# Mutating a minibinder against a putative DNA-invertase

The target is a putative DNA-invertase from Pseudomonadota, or possibly one domain of it.

Target sequence: MSRIFAYCRISTLDQTTENQRREIESAGFKIKPQQIIEEHISGSAATSERPGFNRLLARLKCGDQLIVTKLDRLGCNAMDIRKTVEQLTETGIRVHCLALGGIDLTSPTGKMMMQVISAVAEFERDLLLERTHSGIVRARGAGKRFWSTTCVK

Starting 66-residue minibinder: SEKEFYERLLRRFKRAASEIIKKFNKALKETDDPEEKKILAAQRKAAIKLLESRAKEIEELIKEAS

Predicted starting complex, target first:
């Protein structure tokens, strides 16, 4: 029983997911409308804070496929994306990202890109730990920009 | 110093990025199938863009540190 779902996300009210749906269809995926999940939420929101994405996760079963147009649909940063893909892989969900040539991110052929994501995630983690260890937990909006390793809620 | 921390971080990141790109280049050389090669090339292009974007953010942090 192989079902195909799509997750489409936009960050503004004047955008639609129609372009994402069209891109998915052009890639050769025919997905039932009830298996296309659309959500209006900031890309800076962690996947754990995305109600539509969490409802999708509850519906997915081993053997299902999930299509996204770009990686930023799967997380707000590399740590979040890695966690999300690992969670889907452990459940037996195959994840396809169209911007990466449509490759299954959970397959051996997707492994190279996940190595990139892991390297960026390790960097983000090191930065977060350094800030926590040094007690630097403020300074956003103080006229300086800090590298953010955490998602905005 | 904060600047020295970001400079060390940038060096580590660039080294890791270089090793990953070497892996992509090796995989491209070892792949004969034109469709697989096209997919790997797209992945390499996306990887470079992502790694460069992060390196630029660290470079800005270095500029902002005194």
């Amino acid at each position: 029983m192989s079902r195909i779902f799509a997750y489409c996300r936009i960050s503004t009210l004047d955008q639609t997911t129609e372009n994402q749906r069209r891109e998915i269809e052009s890639a050769g995926f025919k997905i039932k409308p009830q298996q296309i999940i659309e959500e209006h939420i900031s890309g800076s929101a962690a996947t754990s804070e995305r109600p539509g994405f969490n409802r999708l996760l509850a519906r997915l079963k081993c053997g299902d496929q999930l299509i996204v147009t770009k990686l930023d649909r799967l997380g707000c940063n590399a740590m979040d994306i890695r966690k999300t893909v690992e969670q889907l892989t452990e459940t037996g969900i195959r994840v396809h990202c169209l911007a990466l040539g449509g490759i299954d991110l959970t397959s051996p052929t997707g492994k190279m890109m996940m190595q990139v994501i892991s390297a960026v995630a390790e960097f983000e983690r090191d930065l977060l730990l350094e800030r926590t260890h040094s007690g630097i937990v403020r300074a956003r909006g103080a006229g300086k920009r800090f590298w953010s390793t955490t998602c905005v809620k | 110093s904060e600047k020295e921390f970001y400079e060390r971080l940038l060096r580590r990141f660039k080294r890791a990025a270089s090793e990953i790109i070497k892996k992509f280049n090796k995989a491209l050389k070892e792949t004969d199938d034109p469709e697989e090669k096209k997919i790997l090339a797209a992945q390499r292009k996306a990887a470079i863009k992502l790694l460069e974007s992060r390196a630029k953010e660290i470079e800005e942090l270095i500029k902002e540190a005194s």

Every structure and binding outcome described here is computed, not measured.

## Round 1: L9I, R12H and A47V

On the binder's first helix, L9 rests against target F123 and L127, and R12 forms a salt bridge with target D126. On its second helix, A47 sits against target V116.

Together, the mutations are predicted to weaken binding greatly, so the starting design remains the parent, the design on which the next round builds. The variant has no reliable bound pose. Losing the salt bridge or adding β-branched side chains, which suit helices poorly, could be responsible.

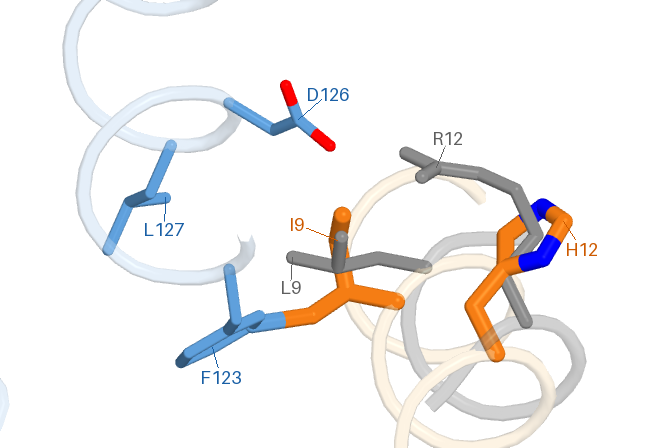
L9I and R12H beside target F123, D126 and L127, with old side chains in gray, new ones in orange and target residues in blue. Each close-up shows one of several predicted models, with close polar atoms joined by dashes; only those that persist from model to model count as bonds in the text.

## Round 2: F24R

Arginine replaces a first-helix phenylalanine that lies against target M112 and V116.

Predicted affinity falls sharply, and the binder cannot be placed with confidence. These two nonpolar target residues probably offer a charged group nothing to make up for the water it must shed.

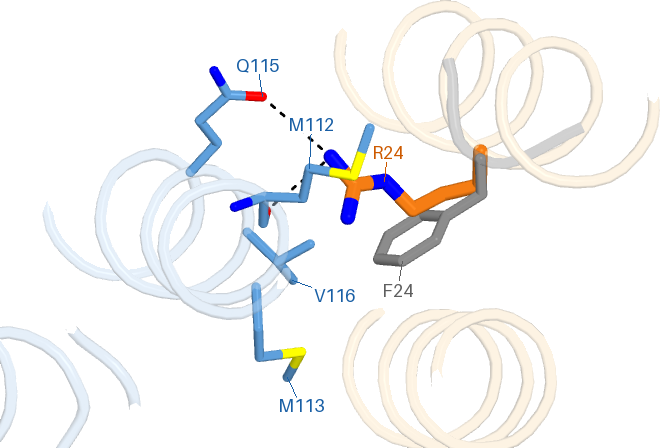
F24R with target M112, M113, Q115 and V116.

## Round 3: F24I, A42W and A47Y

Binder F24, which touches target M112 and V116, shrinks but stays hydrophobic. Two second-helix alanines become aromatic: A42, which has no consistent partner, and A47, which meets target V116.

The modelled interface deteriorates badly, leaving no dependable contacts to inspect. Tyrosine may be too large for alanine's space, and isoleucine may not cover what the phenyl ring does.

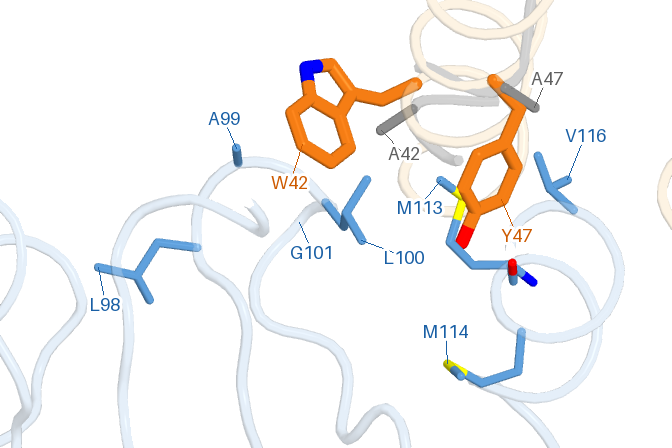
A47Y and A42W laid onto the parent's pose, near target L100, M113 and V116.

## Round 4: F5Y, L50G and E64D

Binder F5, early in the first helix, contacts target L127 and E130. On the second helix, L50 leans on target V120, and E64 grazes target K144.

Predicted binding is reduced, and the pose is uncertain. L50G is a plausible cause, since glycine both removes a hydrophobic side chain and destabilizes helices, but its effect is not isolated.

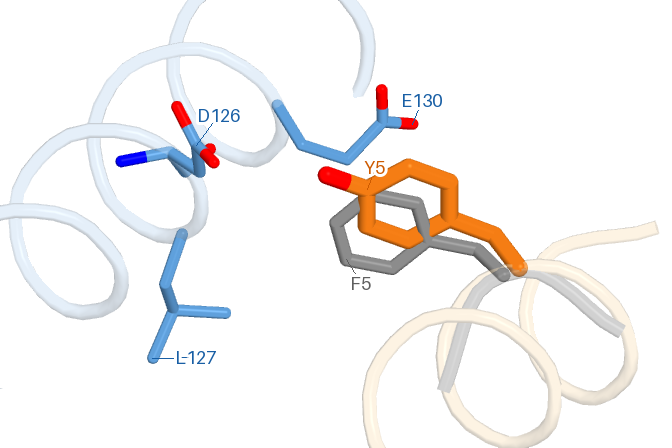
F5Y with target D126, L127 and E130.

## Round 5: F24Q

The binder ring that covers target M112 and V116 gives way to a neutral, polar amide.

This variant comes out behind in the prediction, with no trustworthy pose. Since arginine also loses here, charge cannot be the whole explanation: position 24 seems to need a nonpolar surface.

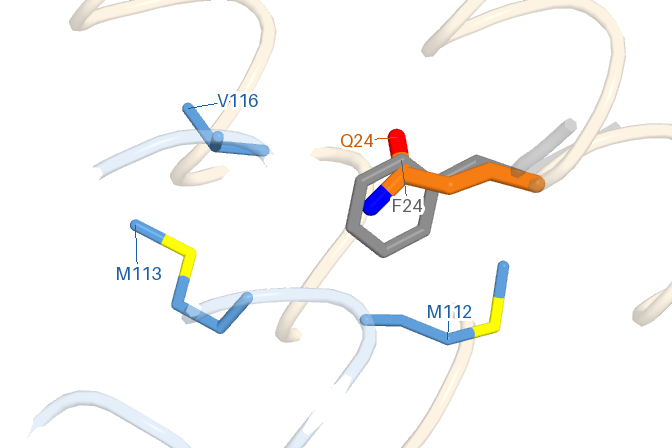
F24Q with target M112, M113 and V116.

## Round 6: R12Y, I20V and E57Y

On the binder's first helix, R12 pairs with target D126, and I20 touches target V116. E57, on the second, makes no lasting contact.

Predicted affinity falls, and the new contacts cannot be read reliably. Tyrosine cannot form the salt bridge, and valine is one carbon smaller than isoleucine, so either change may contribute.

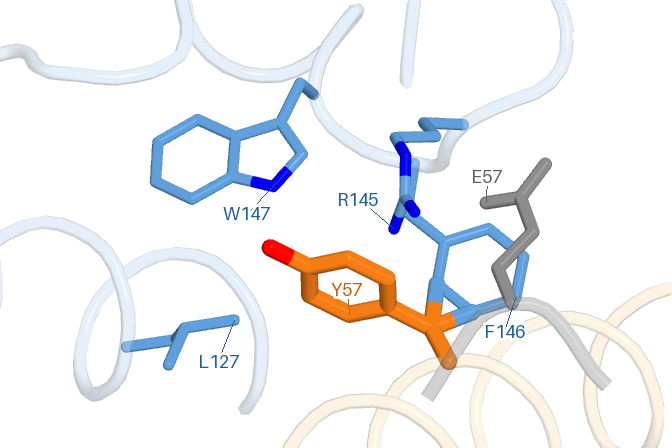
E57Y with target L127, R145, F146 and W147.

## Round 7: A47I, L61V and E64R

All three sites lie on the binder's second helix. A47 faces target V116, L61 has no regular partner, and E64 only brushes target K144.

The combination is predicted to weaken binding severely, and no clear pose emerges. Enlarging A47 again accompanies a loss, which suggests that the helix lies too close to the target there to accept more bulk.

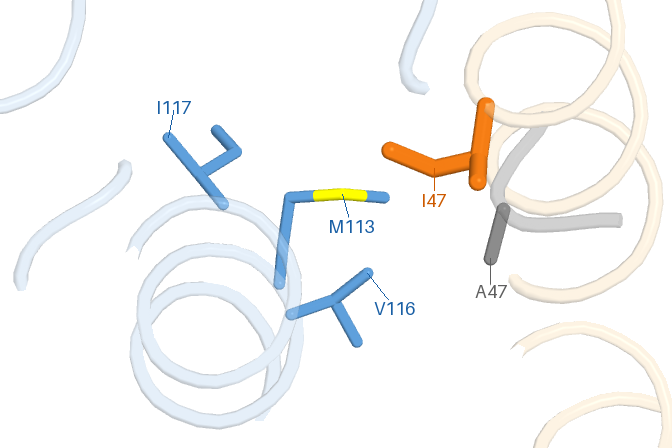
A47I with target M113, V116 and I117.

## Round 8: I39V, A42K and A47V

Along the binder's second helix, I39 skims target G101, A42 has no stable contact, and A47 rests on target V116.

The modelled interface deteriorates, and the binder's placement is unresolved. Even valine may be too bulky at position 47, although the accompanying mutations could share the blame.

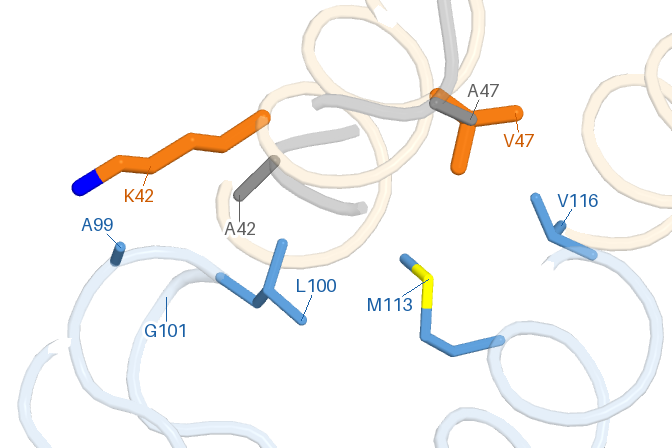
A47V and A42K near target L100, G101, M113 and V116.

## Round 9: L50D

Aspartate replaces the binder leucine that meets target V120.

Predicted binding is reduced, with no well-defined pose. A short, charged side chain is probably a poor partner for valine, and aspartate also favors a helix less than leucine does.

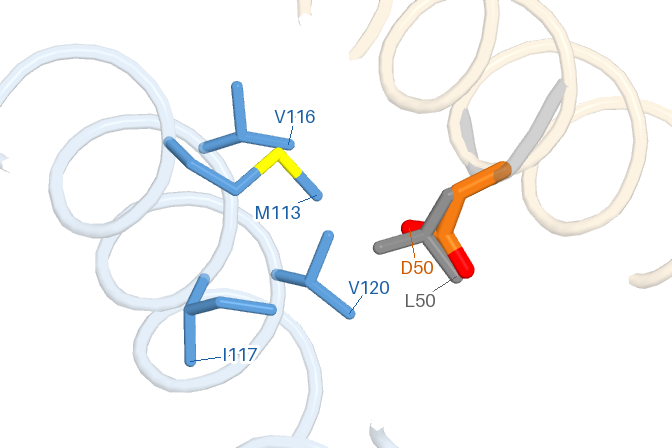
L50D laid onto the parent's pose, with target M113, V116, I117 and V120.

## Round 10: A46S

This mutation adds a hydroxyl to a second-helix alanine in light contact with target L100 and M113.

Predicted binding is essentially unchanged, and the parent is kept. Serine makes the same glancing contacts, so a small polar group appears to be tolerated without adding anything.

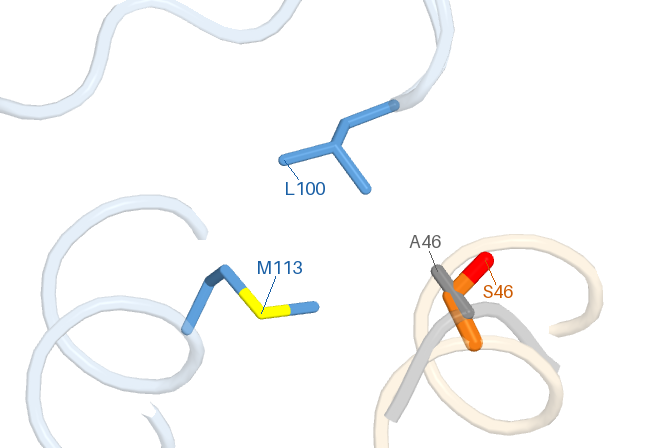
A46S with target L100 and M113.

## Round 11: R12H, L50E and L51W

Binder R12 bridges to target D126, while the second-helix leucines L50 and L51 lie against target V120 and V116, respectively.

The variant comes out behind in the prediction and lacks a dependable pose. Each mutation has a possible cost: histidine is shorter than arginine and mostly neutral, glutamate brings charge to a nonpolar patch, and tryptophan may crowd it.

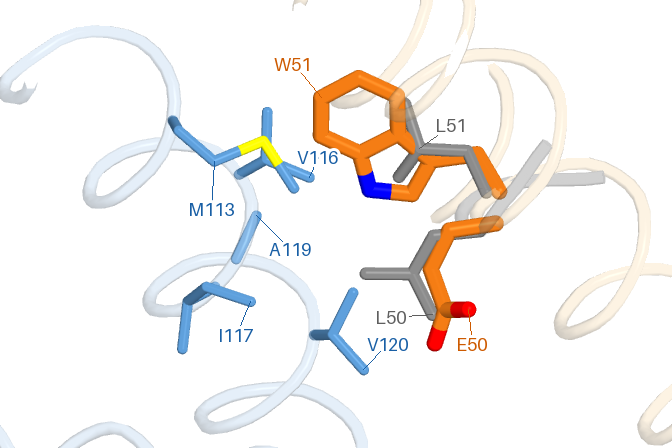
L50E and L51W laid onto the parent's pose, near target V116, I117, A119 and V120.

## Round 12: F5Y, L51A and L61Y

Binder F5 touches target L127 and E130, L51 covers target V116, and L61 has no persistent contact.

Predicted affinity falls, and the bound arrangement is uncertain. Trimming L51 to alanine may leave a gap beside target V116, though the two tyrosines cannot be ruled out as contributors.

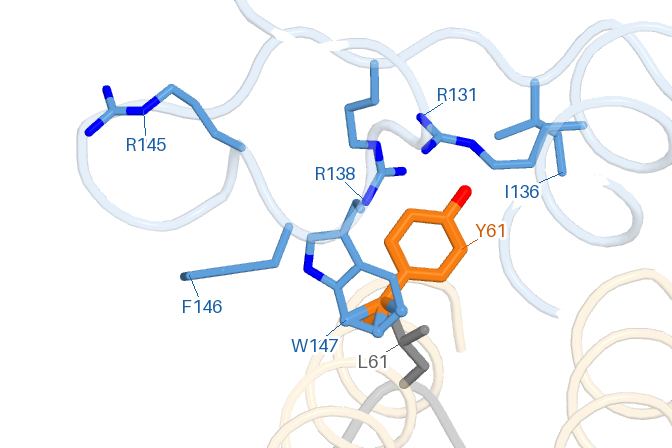
L61Y near target R131, I136, F146 and W147.

## Round 13: R12Y, K23M and A46M

Binder R12 forms its ion pair with target D126. The other sites make only faint contacts: first-helix K23 with target M112 and Q115, and A46 with target L100 and M113.

Predicted binding is greatly reduced, with no reliable pose to explain why. The salt bridge is again forfeited, and methionine may not fit at position 46 as alanine and serine do.

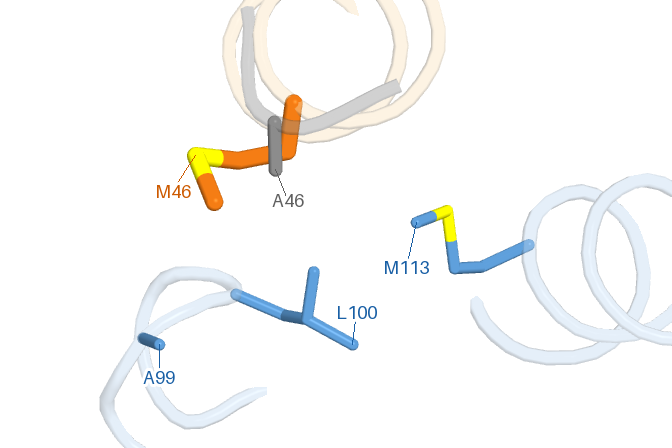
A46M with target A99, L100 and M113.

## Round 14: Q43N

On the binder's second helix, Q43 lies against target I103 and hydrogen-bonds to the backbone of target T109. Asparagine keeps the amide but is one methylene shorter.

Predicted affinity rises sharply, and this variant becomes the parent. N43 hydrogen-bonds to the backbone of L100, in a target loop, and nestles against target L100, T109 and M113. Binder L40 also gains contact with target T109.

The shorter side chain probably sets its amide at a good distance from the loop while letting this end of the helix fit more snugly. Length can matter even when the functional group stays the same.

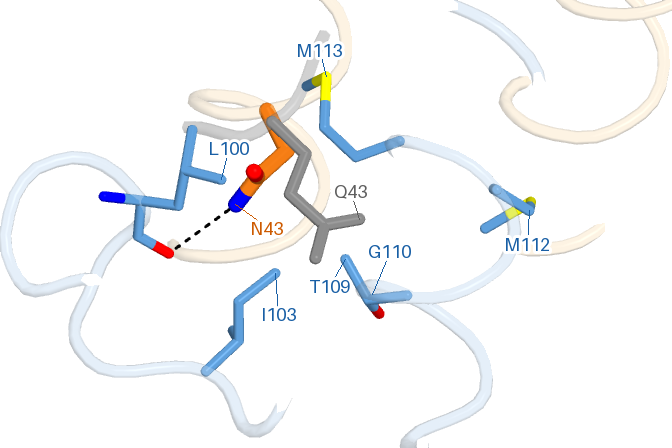
Q43N among target L100, I103, T109 and M113.

## Round 15: F5G

In the new parent, binder F5 rests against target E130. Glycine removes its side chain entirely.

Predicted binding is about the same, and the mutation is not carried forward. G5 hardly reaches target E130, but binder Y6 picks up contacts with target E130 and R131. This neighbor may compensate for the missing ring.

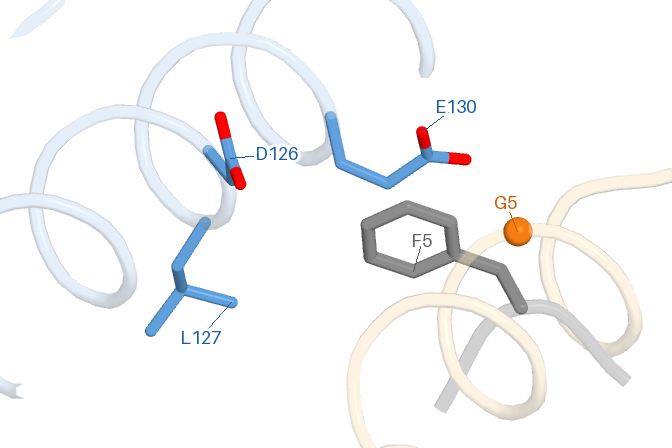
F5G with target D126, L127 and E130.

## Round 16: F13V, L40F and L50K

Binder F13, on the first helix, spans target A119, V120 and F123. On the second, L40 touches target T109, and L50 covers target V116 and V120.

The variant comes out far behind in the prediction, with no convincing pose. Shrinking F13 and charging position 50 could both disrupt the hydrophobic center, the latter in keeping with L50D. The effect of L40F cannot be separated.

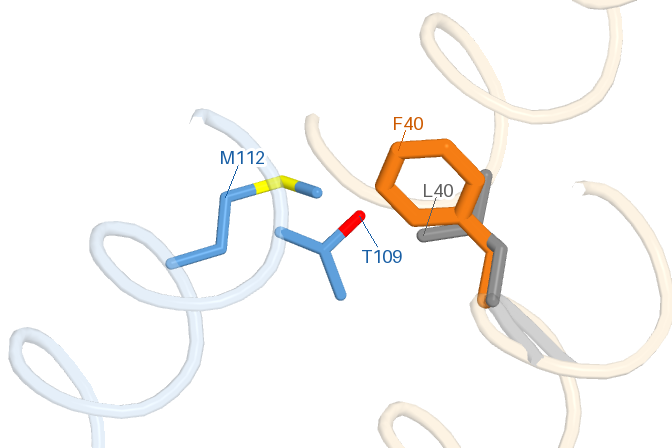
L40F laid onto the parent's pose, with target T109 and M112.

## Round 17: L61M

Binder L61, which in this parent contacts target L127, becomes a more flexible methionine.

Predicted affinity holds roughly steady, so the parent stays. M61 keeps target L127 and reaches target W147, while binder E57 gains contacts with target F146 and W147. These added contacts bring no clear benefit, and the model does not show why.

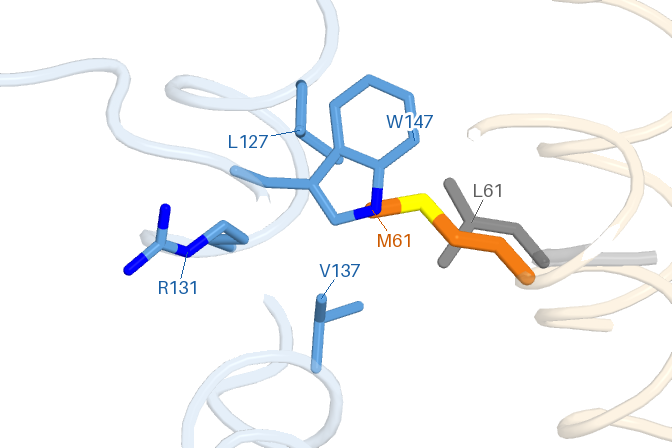
L61M with target L127, R131, V137 and W147.

## Round 18: F5Y, K23N and A42L

In the parent, binder F5 lies against target E130, K23 hydrogen-bonds to target Q115, and A42 has no consistent partner.

The mutations are predicted to strengthen binding, and all three are kept. Y5 still touches target E130 and adds a hydrogen bond to the backbone of target D126. L42 reaches target L100, whereas N23 gives up lysine's hydrogen bond and only grazes target M112 and Q115. Elsewhere, binder Y6 gains contact with target E130, and binder R54 with target W147. Binder E2 comes close to the like-charged target E130, a possible cost.

The new backbone bond and the leucine pairing plausibly outweigh the losses, but no single mutation can take the credit. F5Y also appears in two losing variants, which shows how little a combination reveals about any one member.

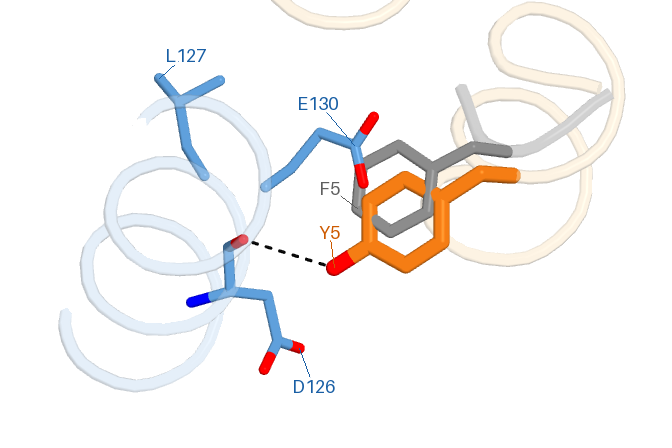
F5Y beside target D126, L127 and E130.

## The resulting design

The best design carries F5Y, K23N, A42L and Q43N. It comes out far ahead of the starting design in the prediction, with a confidently modelled interface.

Final sequence: SEKEYYERLLRRFKRAASEIIKNFNKALKETDDPEEKKILALNRKAAIKLLESRAKEIEELIKEAS

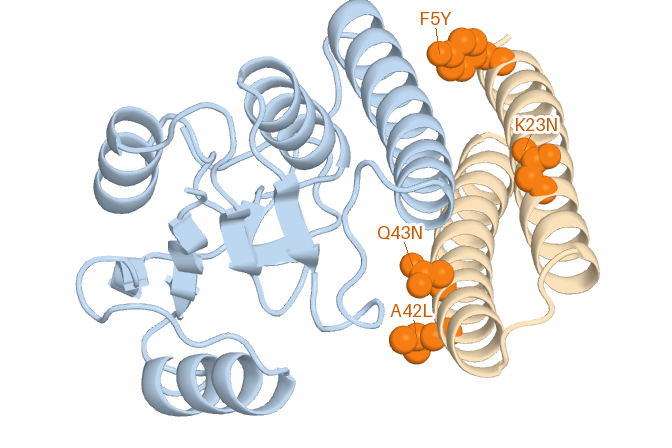
The whole final complex, with the target in pale blue, the binder in pale orange and the mutated side chains as orange spheres.

## What this target wants from a binder

The predictions favor hydrophobic cover along the target helix bearing M112, V116, V120, F123 and L127. Binder L9, F13, I20, F24, A47, L50, L51, I58 and L61 supply most of it. Single mutations argue against arginine or glutamine at position 24 and aspartate at 50. Combinations suggest, less firmly, keeping alanine at 47, large nonpolar side chains at 13 and 51, and arginine at 12 to pair with target D126.

Beside the target's L100 loop, the clearest predicted preference is for asparagine at binder position 43, a short amide that bonds to the backbone. Leucine at 42, tyrosine at 5 and asparagine at 23 are favored as a set. Position 5 also tolerates glycine, 46 serine and 61 methionine, with little predicted effect.

The predictions mainly disfavor putting charged or polar groups in place of the central hydrophobic residues, and probably also crowding position 47 or giving up the salt bridge.